The target was a cytosolic protein from Staphylococcus.

Target sequence: MFSKYKKIEDLEDAYDTEKKKIDIEFQNLNEQRYQLRRENDQSYEAFLYLKSKMNYSDDSNTRMMNIIDQCDREINDYIHHKERKLENYKYEVRKEYLKQTEKIMEAE

Starting binder sequence: MDKEIKKIKEKKLKKLLNELIDEEADADPEKAREYLKLFVDFAKVNVGGSITNPKDLLPYLDDDVRELLLKLKKKAEEHARKQ

This is the structural model for those sequences.
Amino acid sequence: MFSKYKKIEDLEDAYDTEKKKIDIEFQNLNEQRYQLRRENDQSYEAFLYLKSKMNYSDDSNTRMMNIIDQCDREINDYIHHKERKLENYKYEVRKEYLKQTEKIMEAE
Amino acid sequence: MDKEIKKIKEKKLKKLLNELIDEEADADPEKAREYLKLFVDFAKVNVGGSITNPKDLLPYLDDDVRELLLKLKKKAEEHARKQ
Repeated sequence: MFSKYKKIEDLEDAYDTEKKKIDIEFQNLNEQRYQLRRENDQSYEAFLYLKSKMNYSDDSNTRMMNIIDQCDREINDYIHHKERKLENYKYEVRKEYLKQTEKIMEAE
Repeated sequence: MDKEIKKIKEKKLKKLLNELIDEEADADPEKAREYLKLFVDFAKVNVGGSITNPKDLLPYLDDDVRELLLKLKKKAEEHARKQ
């Protein structure tokens, strides 16, 4: 990732740029989490409205509530998975940066 | 929209909509129009504004539930003609 940077100043600029990109990606994930929570609340309210207008059996209501809960869990698990991947990428970026700093220092 | 999130939401809509329609297929003709509107509005909340009429629900329905939706639509149309 950083092996092409032979001067410490260029390496530091590249690393700072990559860190800023990572921070933006974390911000994007947080915004997505918030938006999905809001959409889930709207969907649940729409379901309750339908339930108030229609006479569903207890079994049907239970199945529909389980479907809503499972979808919410799947979305949360997916966002959490993306966060863990981004954390791992951040760790690898720092690791590659430190390797290249050592190479530059040895050559100087 | 993230493709995986869209896929989860569409799976949710398919499961819920099939359950909702299967339970109310025997509605009387006057309530049939109200129920069709409620199903369309619910689907719109879940997957967006491209859903504006009952025919837009068909891609989300199993074959047997599609028949129930069309039966309900026919009841609503017959009621409208008698008014």

All structures and effects on binding described here were predicted by computation, and none was measured.

## Variant 1: Y35H

Y35H, in the binder's second helix, was predicted to leave binding essentially unchanged. Histidine rested against target M54 just as tyrosine had, suggesting that a smaller aromatic ring could serve this contact. The starting sequence remained the best design so far.

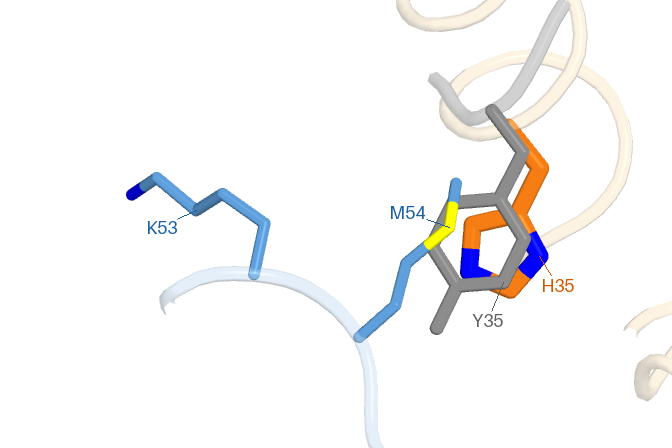
Binder Y35H beside target K53 and M54, with the old side chain in gray, the new one in orange and target residues in blue. The close-ups each come from a single predicted structure, whose polar contacts are dashed; the text goes by what most predictions agree on, which may be fewer bonds.

## Variant 2: E19A

E19A, in the binder's first helix, was computed to be unfavorable. Glutamate had hydrogen-bonded to target S60, formed a salt bridge with R63 and leaned on M64, whereas alanine only grazed the last two. Binder E23 picked up a hydrogen bond to target S60, but this apparently did not make up for so short a side chain.

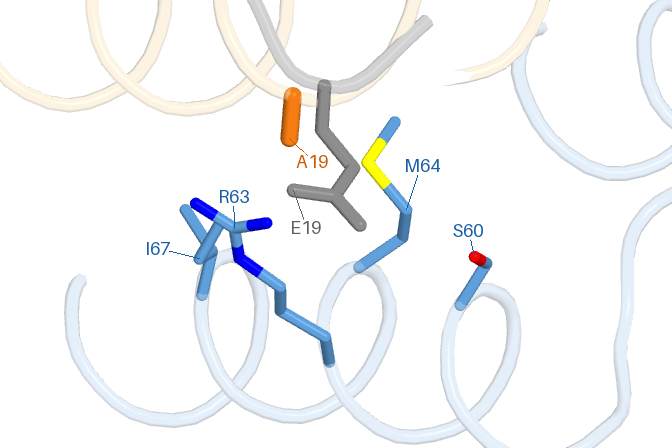
Binder E19A with target S60, R63, M64 and I67.

## Variant 3: L20R

The first-helix change L20R was predicted to impair binding. Leucine had nestled among target L50, Y56 and M64. Arginine kept the latter two contacts and hydrogen-bonded to target S60, but lost L50 and the backbone hydrogen bond to Y56. A charged group probably suited this largely hydrophobic patch poorly.

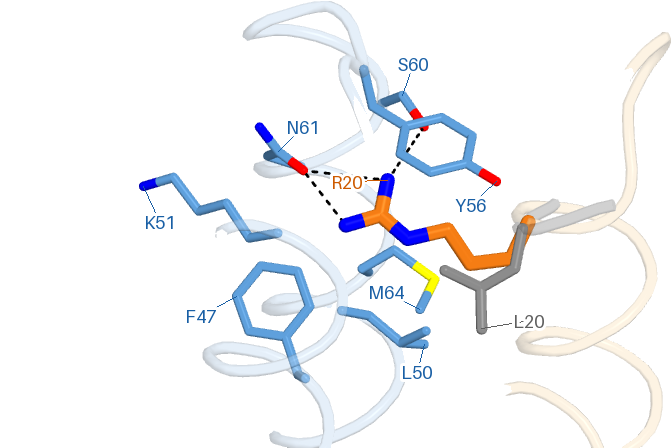
Binder L20R with nearby target residues, including L50, Y56, S60 and M64.

## Variant 4: N46D

In the second helix, N46D was computed to be unfavorable. Both side chains hydrogen-bonded to target S43, so that bond did not explain the difference. Elsewhere, binder E24 lost contact with target M54 and Y56, and binder L38 with target K53. Repulsion between the new negative charge and nearby target E39 was one possible cause.

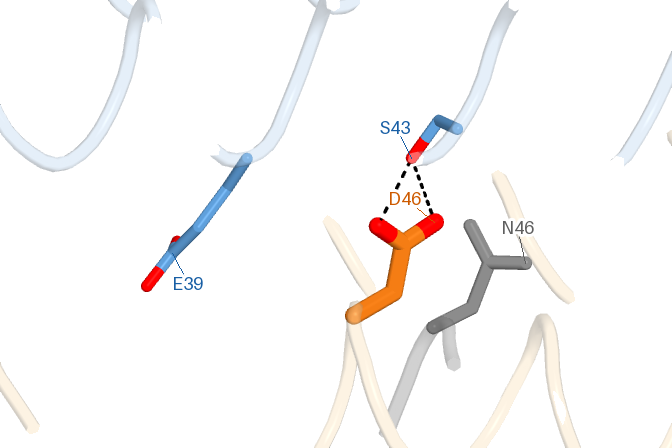
Binder N46D beside target E39 and S43.

## Variant 5: L16W

L16W, in the first helix, was predicted to impair binding severely. Leucine had fitted against target M64, I67 and I68. Tryptophan retained these, reached target S43 and F47, and hydrogen-bonded to the M64 backbone, while binder L20 lost its backbone hydrogen bond to target Y56. Despite its added contacts, the large ring may have crowded a site that leucine already filled.

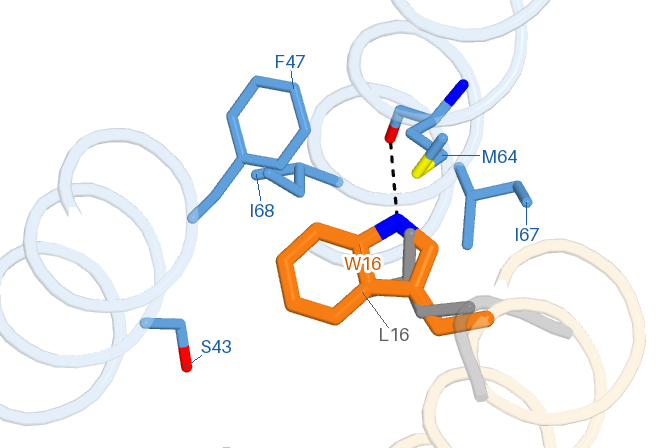
Binder L16W among target S43, F47, M64, I67 and I68.

## Variant 6: K9N

K9N, also in the first helix, was computed to be highly unfavorable. Lysine had formed a salt bridge with target E39, which the shorter, neutral asparagine could not reproduce. That loss was a plausible cause, although the variant could not be placed reliably on the target.

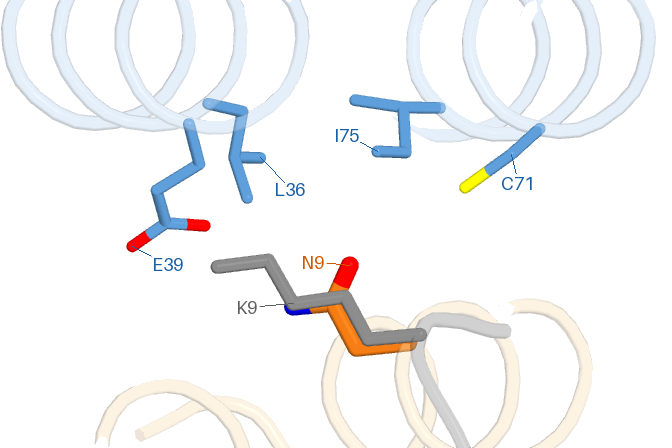
Binder K9N with target L36, E39, C71 and I75.

## Variant 7: L20V and Y35P

Together, L20V and Y35P were predicted to impair binding greatly. The shorter valine scarcely reached target L50, Y56 and M64, and proline gave up the tyrosine's contact with target M54. Binder F39, F42 and V45 also lost contacts, perhaps because proline disturbed the second helix. The effects of the two changes could not be separated.

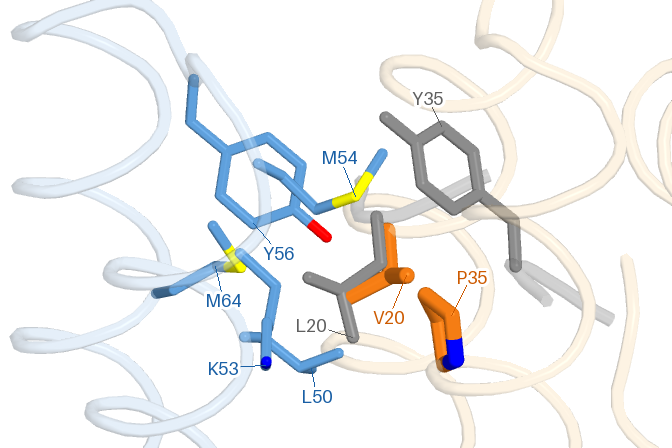
Binder L20V and Y35P with target L50, K53, M54, Y56 and M64.

## Variant 8: I8Y

The computed effect of I8Y, in the first helix, was strongly unfavorable. Isoleucine had sat against target C71, E74 and I75. No dependable arrangement of the complex emerged with tyrosine, so the idea that its ring was too bulky for this spot remained an inference.

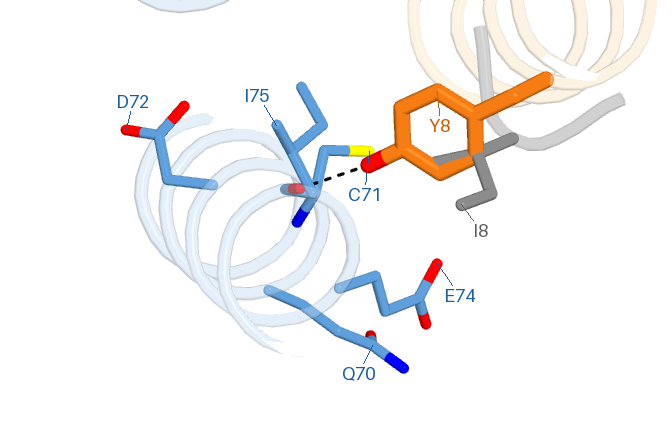
Binder I8Y near target Q70, C71, D72, E74 and I75.

## Variant 9: L16K

L16K was predicted to impair binding sharply. The variant's position on the target was uncertain, leaving the lysine's contacts unknown. Leucine's partners, target M64, I67 and I68, were all nonpolar, and burying a charge among them would probably have meant stripping away its water without offering a replacement.

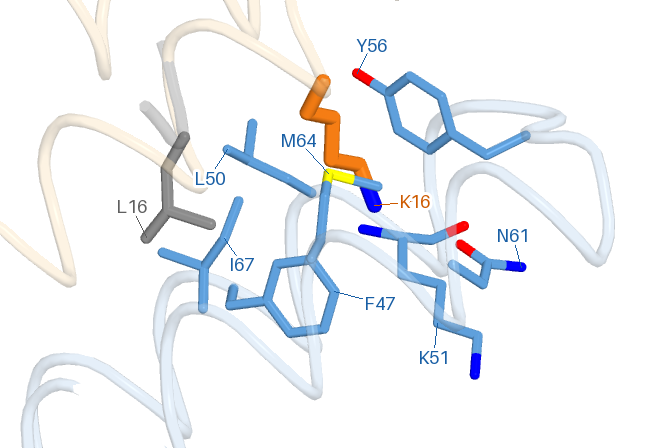
Binder L16K overlaid on the earlier design's pose, near target F47, L50, M64 and I67.

## Variant 10: I8Y and F39L

Pairing I8Y with the second-helix change F39L was computed to be very unfavorable. The binder shifted, and tyrosine kept only target I75 of the isoleucine's partners. Leucine did not maintain the phenylalanine's contact with target M54, and binder D2 let go of target Y78. Since I8Y alone had already fared badly, this said little about F39L.

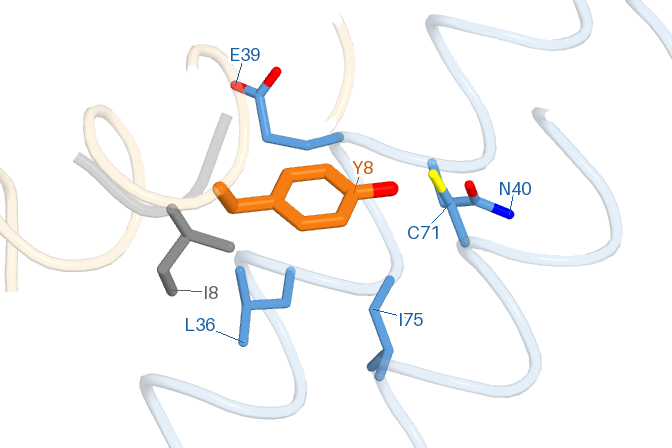
Binder I8Y, with the old binder overlaid on the new pose, near target L36, E39, C71 and I75.

## Variant 11: E19D

E19D was computed to be roughly neutral and was not kept. Aspartate preserved the salt bridge with target R63 and the contact with M64, while the hydrogen bond to target S60 passed to binder E23. Set beside the alanine result, this suggested that a shorter side chain sufficed if it still met the target firmly.

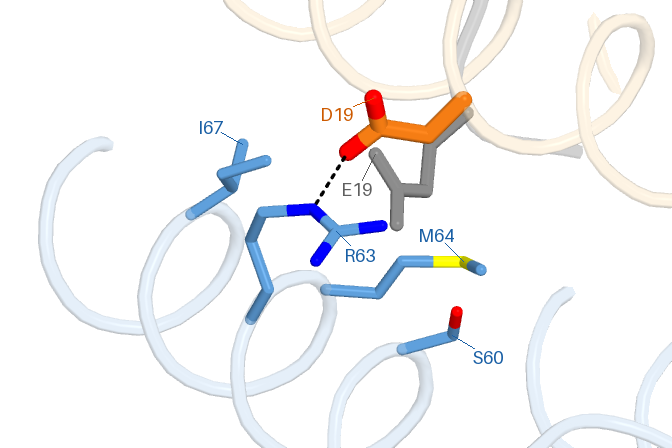
Binder E19D with target S60, R63, M64 and I67.

## Variant 12: K12Y and E19V

The first-helix pair K12Y and E19V was predicted to improve binding, and both changes were carried forward in the best design so far. Lysine had hydrogen-bonded to target S43 and touched C71. Tyrosine instead lay along target I67, Q70, C71 and E74, hydrogen-bonding to E74. Valine gave up the glutamate's polar bonds but stayed against target R63 and M64.

Elsewhere, binder D2 and E23 gained hydrogen bonds to target Q32 and S60, respectively, while binder I8 lost target C71. The tyrosine's broad ring and polar tip offered a plausible explanation for the gain, but neither change was tested alone.

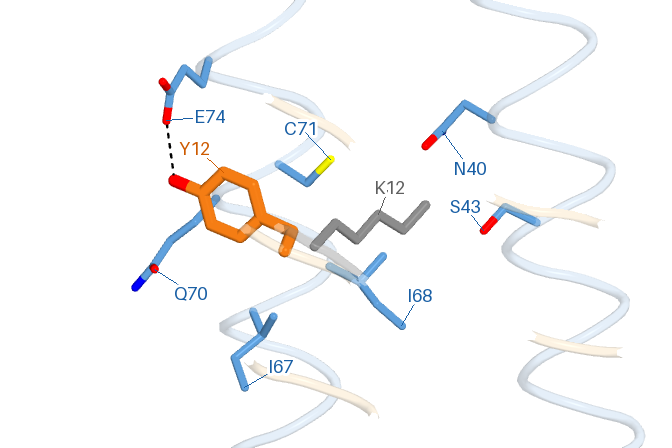
Binder K12Y with nearby target residues, including S43, I67, Q70, C71 and E74.

## Variant 13: L38W and F42D

Against the new best design so far, the second-helix changes L38W and F42D were computed to be strongly unfavorable. Leucine had contacted target Y49, L50, K53 and M54, whereas tryptophan met only A46 and Y49. Phenylalanine had covered target A46, F47 and L50, whereas aspartate merely brushed S43. Either loss of hydrophobic packing could have contributed.

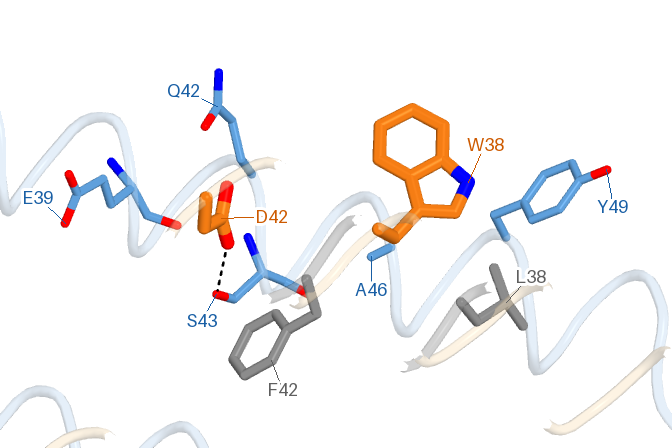
Binder L38W and F42D, with the old binder overlaid on the new pose, near target S43, A46 and Y49.

## Variant 14: I8S and K15V

I8S with K15V, both in the first helix, was predicted to impair binding severely. Isoleucine had rested on target E74 and I75, and lysine on target I67. Both replacements were shorter and may have left gaps, but the modelled complex was too uncertain to show this.

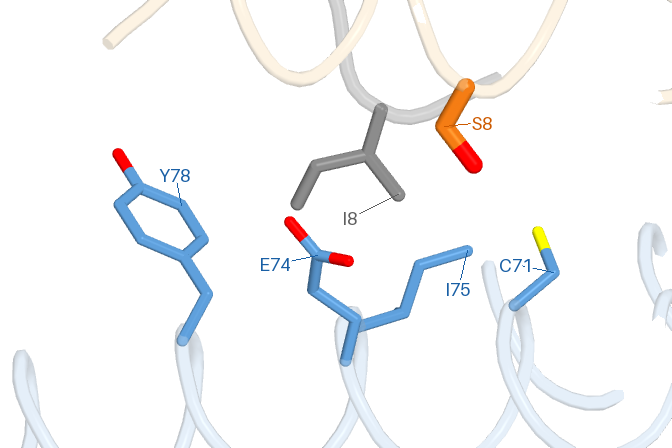
Binder I8S overlaid on the earlier design's pose, beside target C71, E74, I75 and Y78.

## Variant 15: Y35L

Y35L was computed to be unfavorable. Leucine still touched target M54, but binder L38 lost its own contact with that methionine, and binder F42 parted from target L50. Given that histidine had been tolerated, a flat ring here may have helped seat the second helix.

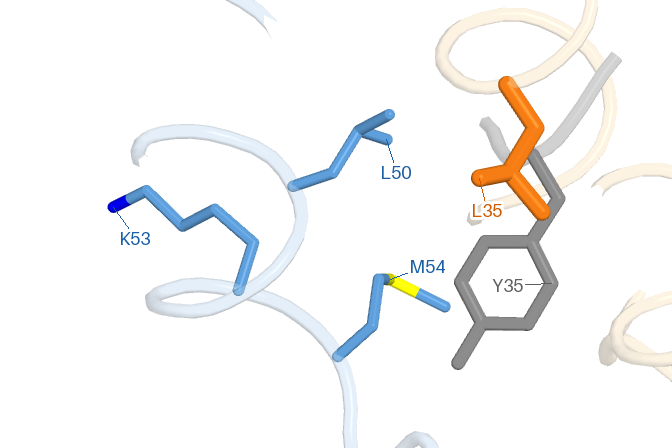
Binder Y35L beside target L50, K53 and M54.

## Variant 16: E24K

E24K, late in the first helix, was computed to be favorable and joined the best design so far. Lysine retained the glutamate's contacts with target M54 and Y56, and also reached N55 in the same loop, hydrogen-bonding to its backbone. Unlike glutamate, lysine can donate a hydrogen bond to a backbone carbonyl, which may explain the gain.

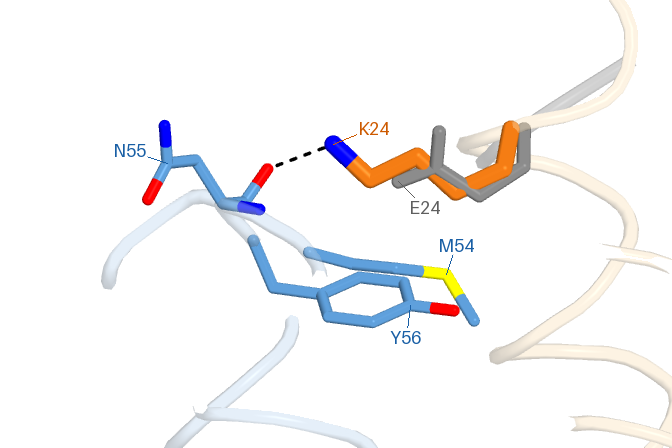
Binder E24K beside target M54, N55 and Y56.

## Variant 17: I8L and L20R

Combining I8L with L20R was predicted to impair binding greatly. The new leucine kept the isoleucine's contacts with target E74 and I75. Arginine, however, lost target L50 and M64 and only skimmed Y56 and S60, while binder E23 lost contacts with target Y56 and S57. L20R had been unfavorable alone, making it a likely contributor, though a cost from I8L could not be excluded.

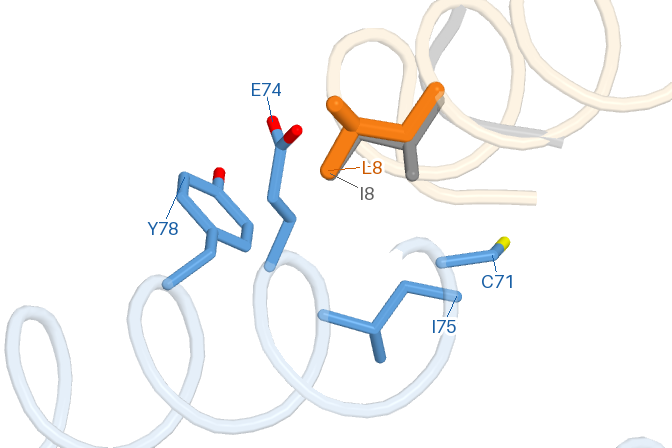
Binder I8L with target C71, E74, I75 and Y78.

## Variant 18: L38F

L38F was computed to be highly unfavorable. Where leucine had spanned target Y49, L50, K53 and M54, phenylalanine met only L50, and neighboring binder F42 lost target A46 and L50. Hydrophobicity alone seemed insufficient here, with the rigid ring probably disturbing the fit of both side chains.

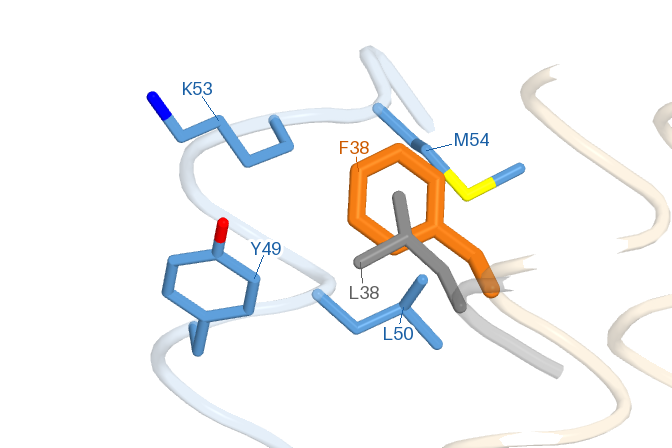
Binder L38F among target Y49, L50, K53 and M54.

## The final design and what the predictions favor

The best design overall carried K12Y, E19V and E24K. It was predicted to bind better than the starting design, and its interface was modelled with confidence.

Final binder sequence: MDKEIKKIKEKYLKKLLNVLIDEKADADPEKAREYLKLFVDFAKVNVGGSITNPKDLLPYLDDDVRELLLKLKKKAEEHARKQ

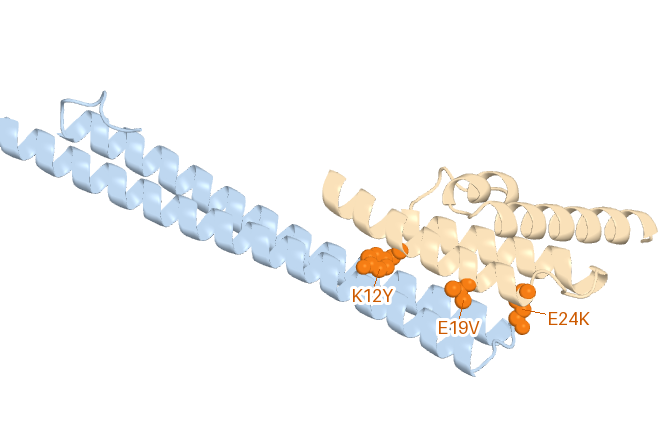
The whole final complex, with the target in pale blue, the binder in pale orange and the changed side chains as orange spheres.

For this target, the predictions favored a hydrophobic core with closely matched shapes. Binder L16 met target M64, I67 and I68, binder L20 met target L50, Y56 and M64, and binder L38 met the target surface from Y49 to M54. Binder I8 against target E74 and I75, and binder F42 against target A46, F47 and L50, extended that core, although F42 was only changed as part of a pair.

Around the core, the predictions favored binder K9 opposite target E39, binder K24 reaching the backbone of target N55, neutral binder N46 beside target S43, and an aromatic ring at binder position 35 over target M54. Binder Y12 and V19 were favored together, and position 19 appeared to accept acidic or nonpolar side chains large enough to stay against target M64.

The predictions argued against bulky rings at binder positions 8, 16 and 38, positive charges at 16 and 20, asparagine at 9, alanine at 19, leucine at 35 and aspartate at 46. They favored keeping the core leucines intact and adding contacts along the edges of that core.